# Fitting an antibody Fv to an HTH cro/C1-type domain

This site on an HTH cro/C1-type domain-containing protein posed a problem of mixed chemistry. Its largely helical surface was rich in lysine and arginine, with acidic and hydrophobic side chains among them. A binder had to cover nonpolar surface without stripping water from charges that it could not pair.

Target sequence: MDNHFVNTTEEEILNFYQNISKIVRNVRQKKGISQLDLALEIGIKSVAFYSNCESCRYGKHFNLEHLYKISKALDIDICSFFKYT

Starting Fv: VH: QVQLVESGGGVVRPGRSLRLSCAASGFTFSDYDYNWVRQAPGKGLEWVAYINVDGRLKYYRDSVKGRFTISRDDSKNTLYLQMNSLRTEDTAVYYCARAKVLKDVKGNLFDIMDVWGLGTTVTVSS VL: DIVMTQSPLSLSVTPGEPASISCRSSQSLLSDDGLNELDWYLQKPGHSPQLLIYLASKRASGVPDRFSGSGSGTEYTLKISRVEAEDVGVYYCMQNLRYPLTFGQGTKLEIK

Structure prediction before any mutation:
Amino acid sequence: MDNHFVNTTEEEILNFYQNISKIVRNVRQKKGISQLDLALEIGIKSVAFYSNCESCRYGKHFNLEHLYKISKALDIDICSFFKYT
Amino acid sequence: QVQLVESGGGVVRPGRSLRLSCAASGFTFSDYDYNWVRQAPGKGLEWVAYINVDGRLKYYRDSVKGRFTISRDDSKNTLYLQMNSLRTEDTAVYYCARAKVLKDVKGNLFDIMDVWGLGTTVTVSS
Amino acid sequence: DIVMTQSPLSLSVTPGEPASISCRSSQSLLSDDGLNELDWYLQKPGHSPQLLIYLASKRASGVPDRFSGSGSGTEYTLKISRVEAEDVGVYYCMQNLRYPLTFGQGTKLEIK
């Protein structure tokens, strides 16, 4: 469907979130931090929910509050999550 | 021809400082991540530090954390390693290495150290 | 830290014969993305290291096809199908899964 403001597709939006989540996964893994430990650190009670956000499965994705908390937990600049997009 | 050339090595006493430089040519310096890797005389390779493409991510091995600072100046196509409070165990040949970030067919990130410098020798002795 | 252990530490090979070098890690090198983050380097005498193999099995640009890598998890192998004089040097495996990045102790390859 064409939009006379901004023309973006669902696939393009999904790809945007997927790229962010792949950067989160890469940094988390390089630091040797498990999904469970990072989920606990940022206050996500379900590791399954965290895992779905990190893989963009079932319509889940990280929101801005998640990314802010993750940046603090991983001790990195939040802007790094948007590199390589 | 793609090349990295280190400089700034020398002989210094413990507790002193040196700054190593790594000059790039033949490629766009600003497109890459970089590592420093060292090799003590007669020994194997030891990773020292990493800096990403925009300089916001830096990692260090524990034995140099707080003493060494990796940095980059993209306007000069040069990578740096500031080494403070040098110790005899820091004696080594220091290599800079270009890291190329790649994606597999699924978009998963990895990197490779595909271009290495010639090395510069640092000797820390009384 | 992930400890990388190579064997043998020294290898003497007749030209034209095969060679095999093992690398074992103290932890699995399989990433959450299913990538085996194990790279192989060659340091020829008097030279800086050069990348041979990445992601356990992929040859770097310009590396002859007589070099092959295999393995997964904690055990990896570099094979040279027919050793040539130019293959002399020290071979290192390196894990690239997490910091600090760590190398094996090296395997010196010599010609008989």
């Amino acid at each position: 469907m064409d939009n006379h403001f901004v023309n973006t597709t669902e696939e393009e939006i999904l790809n945007f979130y997927q790229n962010i989540s792949k950067i989160v996964r890469n940094v988390r893994q390089k630091k040797g931090i498990s999904q469970l430990d990072l989920a606990l650190e940022i206050g996500i009670k379900s590791v399954a929910f965290y895992s779905n956000c990190e893989s963009c499965r079932y319509g889940k994705h990280f929101n801005l509050e998640h990314l802010y908390k993750i940046s603090k937990a991983l001790d990195i600049d939040i802007c790094s999550f948007f590199k390589y997009t | 021809q793609v090349q990295l050339v280190e400089s700034g090595g020398g002989v210094v006493r413990p507790g002193r400082s040196l700054r190593l430089s790594c000059a790039a040519s033949g490629f766009t310096f600003s497109d890459y991540d970089y590592n420093w890797v060292r090799q003590a005389p007669g020994k194997g390779l030891e990773w020292v530090a990493y800096i990403n493409v925009d300089g916001r991510l830096k990692y260090y091995r524990d034995s140099v954390k707080g003493r060494f600072t990796i940095s980059r100046d993209d306007s000069k196509n040069t990578l740096y390693l500031q080494m403070n409070s040098l110790r005899t165990e820091d004696t080594a040949v220091y290599y800079c290495a270009r890291a190329k970030v790649l994606k597999d067919v699924k978009g998963n990130l990895f990197d490779i150290m595909d271009v290495w410098g010639l090395g510069t020798t640092v000797t820390v002795s009384s | 830290d992930i400890v990388m252990t190579q064997s043998p530490l020294s290898l003497s090979v007749t030209p034209g014969e095969p060679a095999s070098i093992s690398c074992r890690s103290s932890q699995s090198l399989l990433s959450d993305d299913g990538l085996n983050e194990l790279d192989w380097y060659l340091q020829k005498p008097g030279h800086s290291p050069q990348l041979l193999i990445y992601l356990a099995s992929k040859r770097a640009s310009g590396v002859p096809d007589r070099f092959s890598g295999s393995g997964s998890g904690t055990e990896y192998t570099l094979k040279i199908s027919r050793v040539e004089a130019e293959d002399v040097g020290v071979y290192y495996c390196m894990q690239n899964l997490r910091y600090p990045l760590t190398f094996g102790q090296g395997t010196k390859l010599e010609i008989k």

All structures and outcomes here were computed, not measured, and reflect how a structure prediction model judged each variant's interface. Numbering is sequential along each chain rather than by an antibody scheme. Binder residues are marked VH or VL, and unmarked ones belong to the target. Each step was made on, and compared with, the baseline, meaning the best design up to that point.

## Step 1: arginine in place of VH Asn52, leucine in place of VH Val53

In CDR-H2, VH Asn52 had no consistent partner, while VH Val53 rested against Lys83 and Tyr84. The double mutant was a better predicted binder and became the baseline.

VH Arg52 reached Ser80 and Tyr84, hydrogen bonding to the Ser80 backbone, and VH Leu53 kept the valine's partners. Elsewhere, VH Leu109 gained Asn26 and VH Asp111 lost its salt bridge to Lys30. Longer reach probably helped, though neither mutation was tested alone.

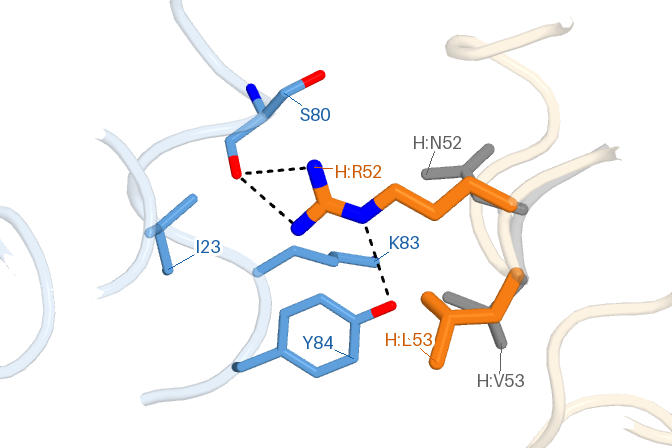
Arginine in place of VH Asn52 and leucine in place of VH Val53 near Ser80, Lys83 and Tyr84, with old side chains gray, new ones orange and target residues blue. Here and below, any dashes link polar atoms that lie close in one sampled model; some don't hold up in repeat predictions, and the text doesn't count them.

## Step 2: phenylalanine in place of VH Lys103

VH Lys103, in CDR-H3, only grazed Asn19 and Tyr84. Replacing it was predicted to be severely damaging, and the lysine stayed.

The complex could not be modelled reliably, so no contacts explain the result. A rigid ring may have been a poor substitute for a flexible cation.

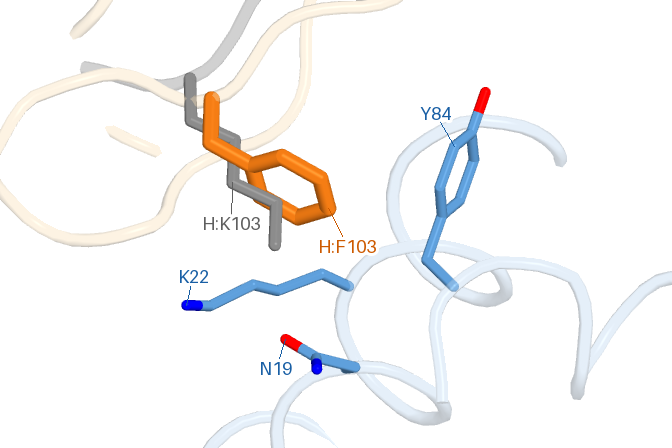
Phenylalanine in place of VH Lys103, with Asn19, Lys22 and Tyr84.

## Step 3: isoleucine in place of VH Leu53, threonine in place of VL Asp32

VH Leu53 lay against Lys83 and Tyr84. In CDR-L1, VL Asp32 formed a salt bridge with Arg28 and contacted Gln29, close to the like-charged Glu54. The modelled interaction got weaker, and both mutations were dropped.

The isoleucine kept the same partners, while the threonine hydrogen bonded to Gln29. Losing the Arg28 salt bridge plausibly outweighed any relief from Glu54, although CDR-H2 contacts also shifted.

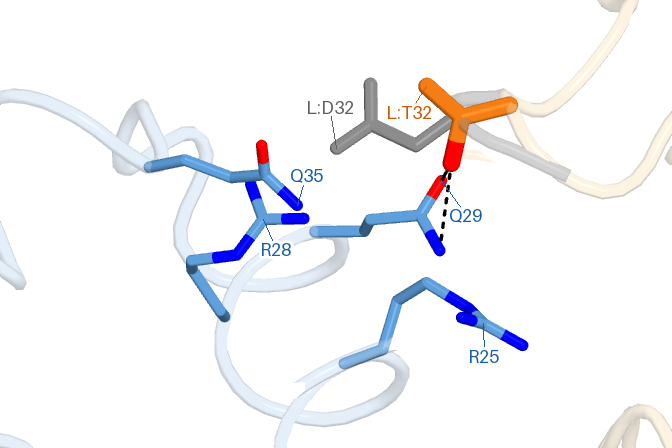
Threonine in place of VL Asp32, with Arg25, Arg28 and Gln29.

## Step 4: glutamine in place of VH Leu53, phenylalanine in place of VH Leu57

Both CDR-H2 leucines provided packing, VH Leu53 against Lys83 and Tyr84, and VH Leu57 against Ile76. The variant was a much poorer predicted binder and was discarded.

With no trustworthy placement on the target, the effects of added polarity and added bulk could not be separated.

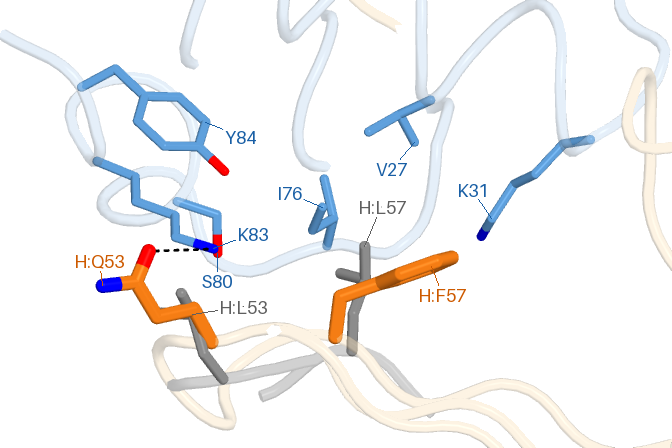
Glutamine in place of VH Leu53 and phenylalanine in place of VH Leu57, with Ile76, Lys83 and Tyr84.

## Step 5: aspartate in place of VH Leu57

VH Leu57, which leaned on Ile76, was now changed alone. The mutation was predicted to be advantageous and was carried forward.

VH Asp57 formed a salt bridge with Lys31, and the one between VH Asp111 and Lys30 returned. A position that had looked hydrophobic was apparently better served by a small acid within reach of polar partners.

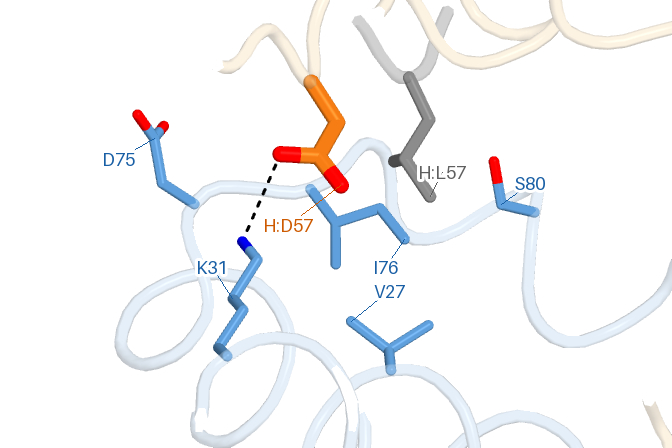
Aspartate in place of VH Leu57, with Lys31, Ile76 and Ser80.

## Step 6: glutamate in place of both VH Gly107 and VH Leu109

In CDR-H3, VH Gly107 skimmed Lys22, and VH Leu109 covered Ile23 and Asn26. The modelled interaction got far weaker, so the baseline stood.

VH Glu107 lay against Lys22 without a salt bridge, VH Glu109 made only glancing contacts, and VH Asn108 lost its hydrogen bond to Lys22. Putting a charge beside nonpolar Ile23 was a likely cost, however basic the surroundings.

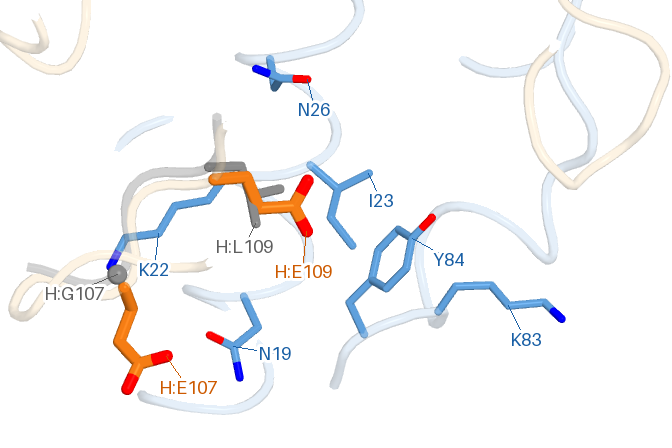
Glutamate in place of VH Gly107 and VH Leu109, with Lys22, Ile23 and Asn26.

## Step 7: threonine in place of VL Ser31, aspartate in place of VL Asn96

VL Ser31 in CDR-L1 hardly met Gln29, while VL Asn96 in CDR-L3 hydrogen bonded to Lys30 through backbone and side chain. The pair was predicted to be tolerated, with no real gain, and was not kept.

The threonine remained peripheral. The aspartate retained the backbone bond and formed a salt bridge with Lys30, perhaps adding little because VH Asp111 already paired with that lysine.

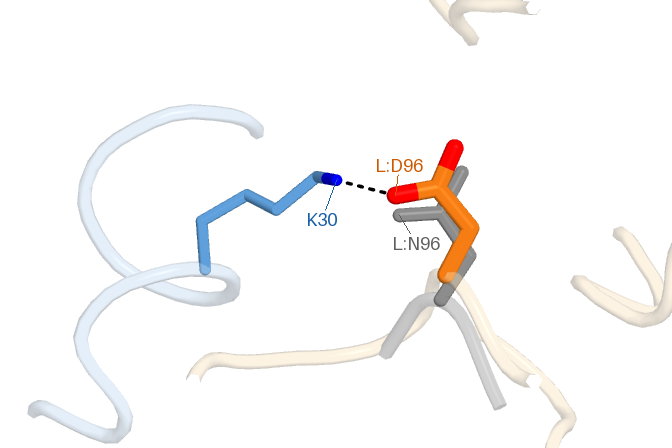
Aspartate in place of VL Asn96, with Lys30.

## Step 8: glycine in place of VH Leu53, tyrosine in place of VH Leu109

Here VH Leu53 touched Lys83, and VH Leu109 sat on Ile23 and Asn26. Predicted binding stayed about level, leaving the baseline unchanged.

The glycine nearly let go of Lys83. The tyrosine spread across Asn19, Lys22, Ile23, Asn26 and Tyr84, hydrogen bonding to Asn19 and, through its backbone, Asn26. A gain may have offset a loss, or neither mattered much.

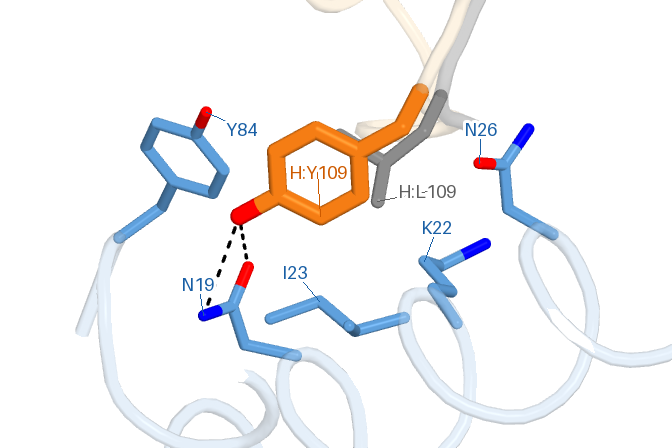
Tyrosine in place of VH Leu109, with Asn19, Ile23, Asn26 and Tyr84.

## Step 9: leucine in place of VH Asp57, threonine in place of VL Lys58

VH Asp57 was paired with Lys31, whereas VL Lys58 in CDR-L2 made no lasting contact. This gave a poorer predicted binder, which was set aside.

The leucine returned to Ile76, and the threonine found no partner. Loss of the salt bridge was the likeliest cause, mirroring step 5.

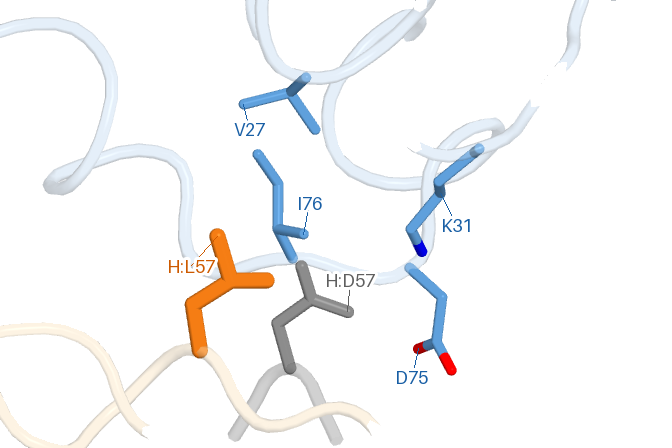
Leucine in place of VH Asp57, with Lys31 and Ile76.

## Step 10: arginine in place of VH Lys103, leucine in place of VH Lys106

Within CDR-H3, VH Lys103 now hydrogen bonded to Asn19, and the backbone of VH Lys106 to Lys22. The modelled interaction got stronger, and both mutations entered the baseline.

VH Arg103 kept the Asn19 bond, packed against that residue and also bonded to the Tyr84 backbone. VH Leu106 preserved the backbone contact. The broad guanidinium group probably helped by spanning separate acceptors, though removing a positive charge near Lys22 may also have contributed.

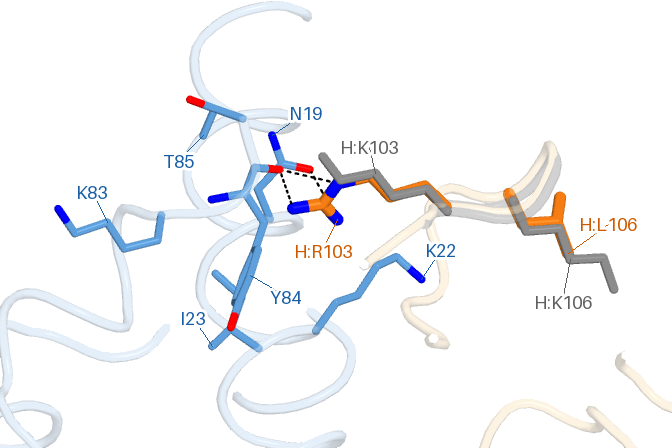
Arginine in place of VH Lys103 and leucine in place of VH Lys106, with Asn19, Lys22 and Tyr84.

## Step 11: lysine in place of VH Arg103, phenylalanine in place of VH Leu106

VH Arg103 linked Asn19 to Tyr84, and VH Leu106 held Lys22 through its backbone. The combination was predicted to be damaging and was rejected.

The lysine bonded to the Tyr84 backbone but lost Asn19, while the phenylalanine merely brushed Lys22. Either loss could have been responsible.

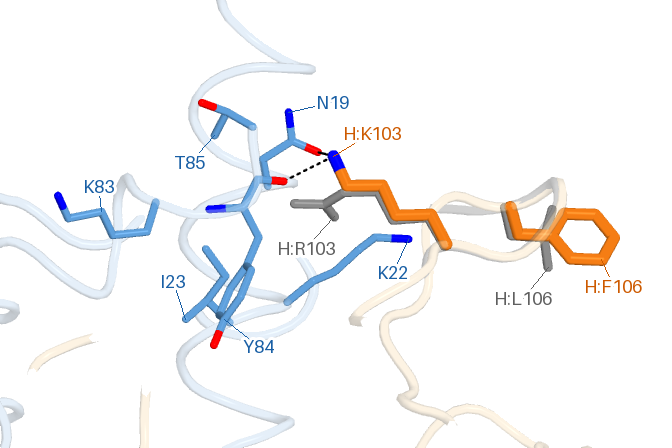
Lysine in place of VH Arg103 and phenylalanine in place of VH Leu106, with Asn19, Lys22 and Tyr84.

## Step 12: valine in place of VH Leu109, glutamine in place of VL Asp33

VH Leu109 contacted Ile23 and Asn26, and VL Asp33 in CDR-L1 formed a salt bridge with Arg25. The result was a comparable predicted binder and was not adopted.

The valine kept the leucine's partners, adding Lys22 and a backbone hydrogen bond to Asn26. The glutamine simply lay against Arg25. That salt bridge seemed dispensable, unless the valine compensated for it.

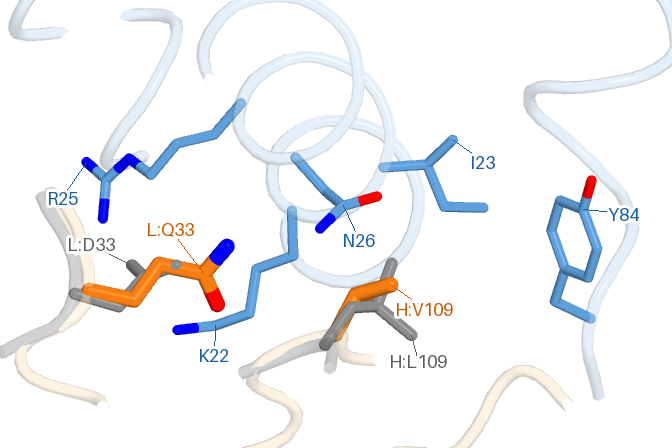
Valine in place of VH Leu109 and glutamine in place of VL Asp33, with Ile23, Arg25 and Asn26.

## Step 13: phenylalanine in place of VH Leu109, proline in place of VL Leu97

VH Leu109 still covered Ile23 and Asn26, while VL Leu97 in CDR-L3 rested on Gln29. The modelled interaction became much weaker, and both leucines stayed.

The phenylalanine added Lys22 and Tyr84, but the proline scarcely reached Gln29 and Lys30. Since tyrosine had been accommodated in step 8, suspicion fell more on the proline, which may have strained a loop that held Lys30 through its backbone.

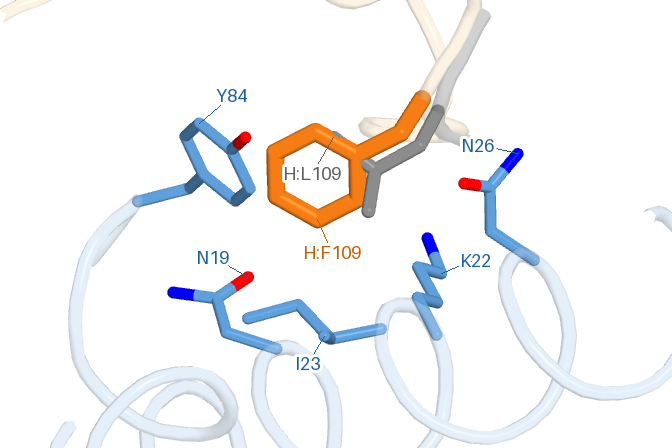
Phenylalanine in place of VH Leu109, with Lys22, Ile23, Asn26 and Tyr84.

## Step 14: tyrosine in place of VH Asp57, leucine in place of VH Val101

VH Asp57 paired with Lys31 and touched Ile76, and VH Val101 in CDR-H3 abutted Tyr84. Predicted to be highly damaging, these mutations went no further.

The tyrosine packed against Lys31 and Ile76, and the leucine stayed on Tyr84. Losing the acid fit the earlier results, although extra bulk at either position could have added to the cost.

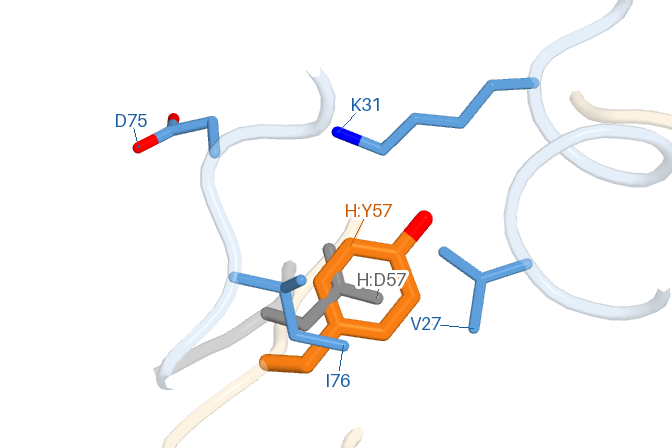
Tyrosine in place of VH Asp57, with Lys31 and Ile76.

## Step 15: proline in place of VH Gly55, leucine in place of VL Glu37

Neither VH Gly55 in CDR-H2 nor VL Glu37 in CDR-L1 contacted the target consistently. A better predicted binder emerged and became the baseline.

The new residues also lacked steady partners, so direct contacts did not explain it. Nearby, VH Asp57 exchanged its Lys31 salt bridge for hydrogen bonds to Ser80 and the Asp77 backbone, while VH Asp54 lost its Ser80 bond and sat near the like-charged Asp77. Proline may have stiffened CDR-H2 usefully, but an indirect effect of the leucine was also possible.

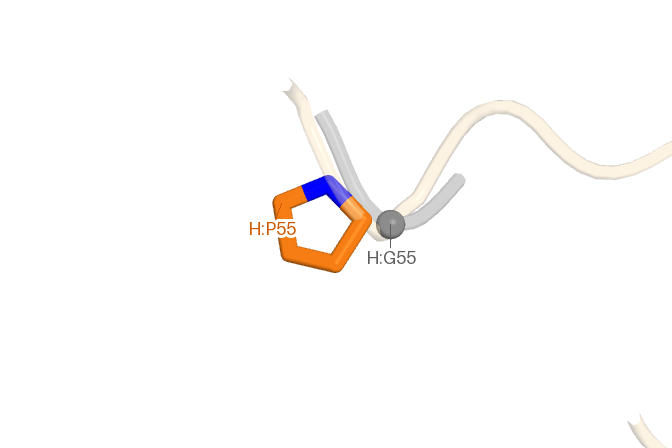
Proline in place of VH Gly55, with no target residue near enough to show.

## Step 16: asparagine in place of VH Leu53, glutamine in place of VH Arg103

VH Leu53 lay on Lys83 and Tyr84, and VH Arg103 bonded to Asn19 and the Tyr84 backbone. With these mutations the modelled interaction got weaker, and neither was retained.

The asparagine lost steady contact, while the glutamine engaged Tyr84 but not Asn19. Reduced packing and the missing link to Asn19 were both plausible causes.

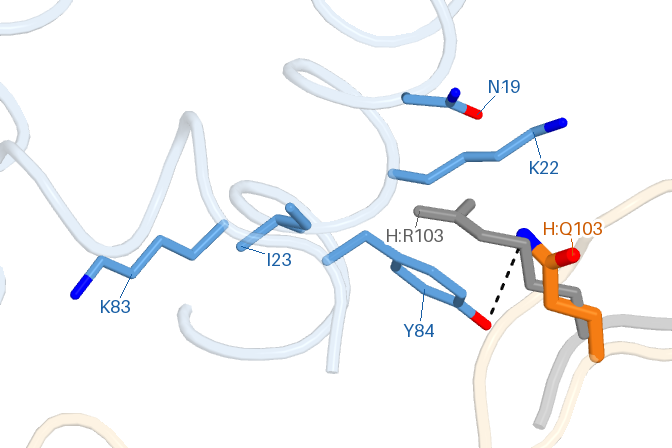
Glutamine in place of VH Arg103, with Asn19 and Tyr84.

## Step 17: threonine in place of VH Arg56, tyrosine in place of VH Arg103

VH Arg56 in CDR-H2 formed a salt bridge with Asp77, and VH Arg103 spanned Asn19 and Tyr84. The variant was a far poorer predicted binder, so both arginines remained.

The threonine found no partner, VH Asp57 lost its bond to Asp77, and the tyrosine held only Tyr84. Giving up polar anchors in two loops at once probably explained the large drop.

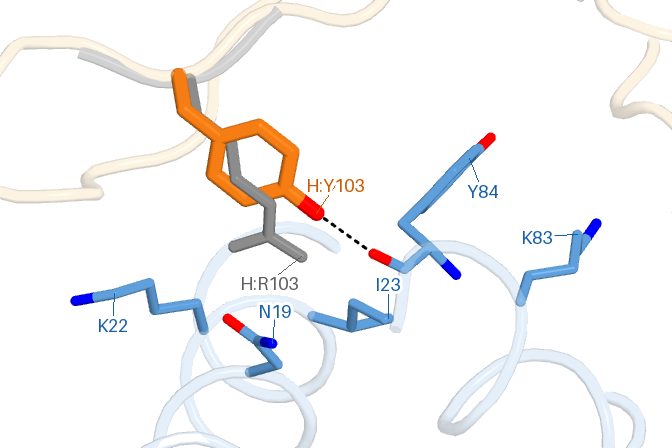
Tyrosine in place of VH Arg103, with Asn19 and Tyr84.

## Step 18: leucine in place of VH Asp57, lysine in place of VH Arg103

VH Asp57 touched Ile76 and bonded to Asp77 and Ser80, while VH Arg103 joined Asn19 to Tyr84. Restoring the starting residues was predicted to be strongly damaging, and the baseline held.

The leucine kept only Ile76, and the lysine only its Asn19 bond. The lost hydrogen bonds likely mattered, suggesting that the aspartate was useful even without its salt bridge.

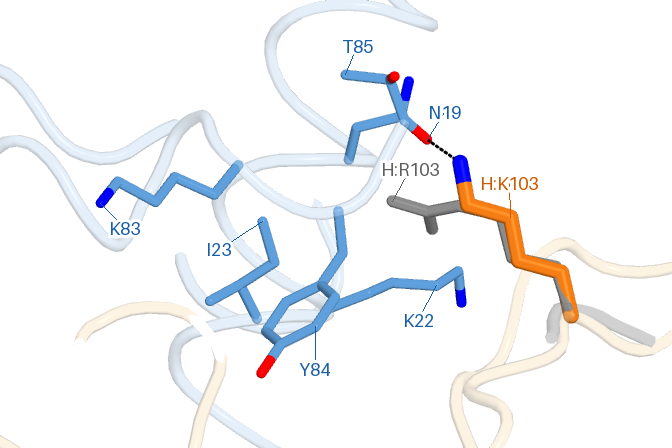
Lysine in place of VH Arg103, with Asn19 and Tyr84.

## The resulting design

The best design was the one from step 15, a far better predicted binder than the start. It carried VH Arg52, VH Leu53, VH Pro55, VH Asp57, VH Arg103, VH Leu106 and VL Leu37, and its interface was modelled with confidence.

Final Fv: VH: QVQLVESGGGVVRPGRSLRLSCAASGFTFSDYDYNWVRQAPGKGLEWVAYIRLDPRDKYYRDSVKGRFTISRDDSKNTLYLQMNSLRTEDTAVYYCARAKVLRDVLGNLFDIMDVWGLGTTVTVSS VL: DIVMTQSPLSLSVTPGEPASISCRSSQSLLSDDGLNLLDWYLQKPGHSPQLLIYLASKRASGVPDRFSGSGSGTEYTLKISRVEAEDVGVYYCMQNLRYPLTFGQGTKLEIK

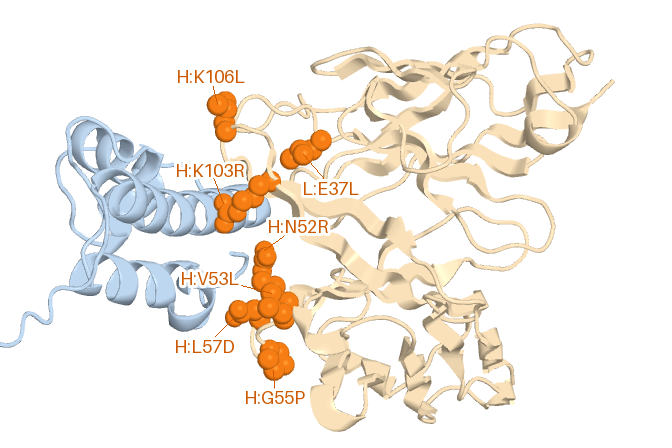
The whole final complex, with the target pale blue, the binder pale orange and side chains that differ from the start as orange spheres.

## What this target wants from a binder

The predictions favored well-placed polar groups around modest hydrophobic contacts. The clearest case was aspartate at VH 57, which beat leucine as a lone mutation and could engage either Lys31 or Asp77 and Ser80. At VH 103 they favored arginine, the only residue tried that hydrogen bonded to both Asn19 and Tyr84, although that evidence came from paired mutations.

For packing, the favored design placed VH Leu53 and VH Val101 against Tyr84, and VH Leu109 over Ile23 and Asn26, where valine and tyrosine were also tolerated in combination. It kept salt bridges from VH Arg56 to Asp77, VL Asp32 to Arg28 and VH Asp111 to Lys30, along with the CDR-L3 backbone bonds to Lys30.

The predictions disfavored variants with aromatics at VH 57 or VH 103, amides at VH 53, glutamates at VH 107 and VH 109, or proline at VL 97. Of these, only phenylalanine at VH 103 was tested alone. Despite the basic surface, adding acid was no general route to stronger predicted binding: it helped where a carboxylate had suitable partners within reach, and even a new salt bridge sometimes changed little.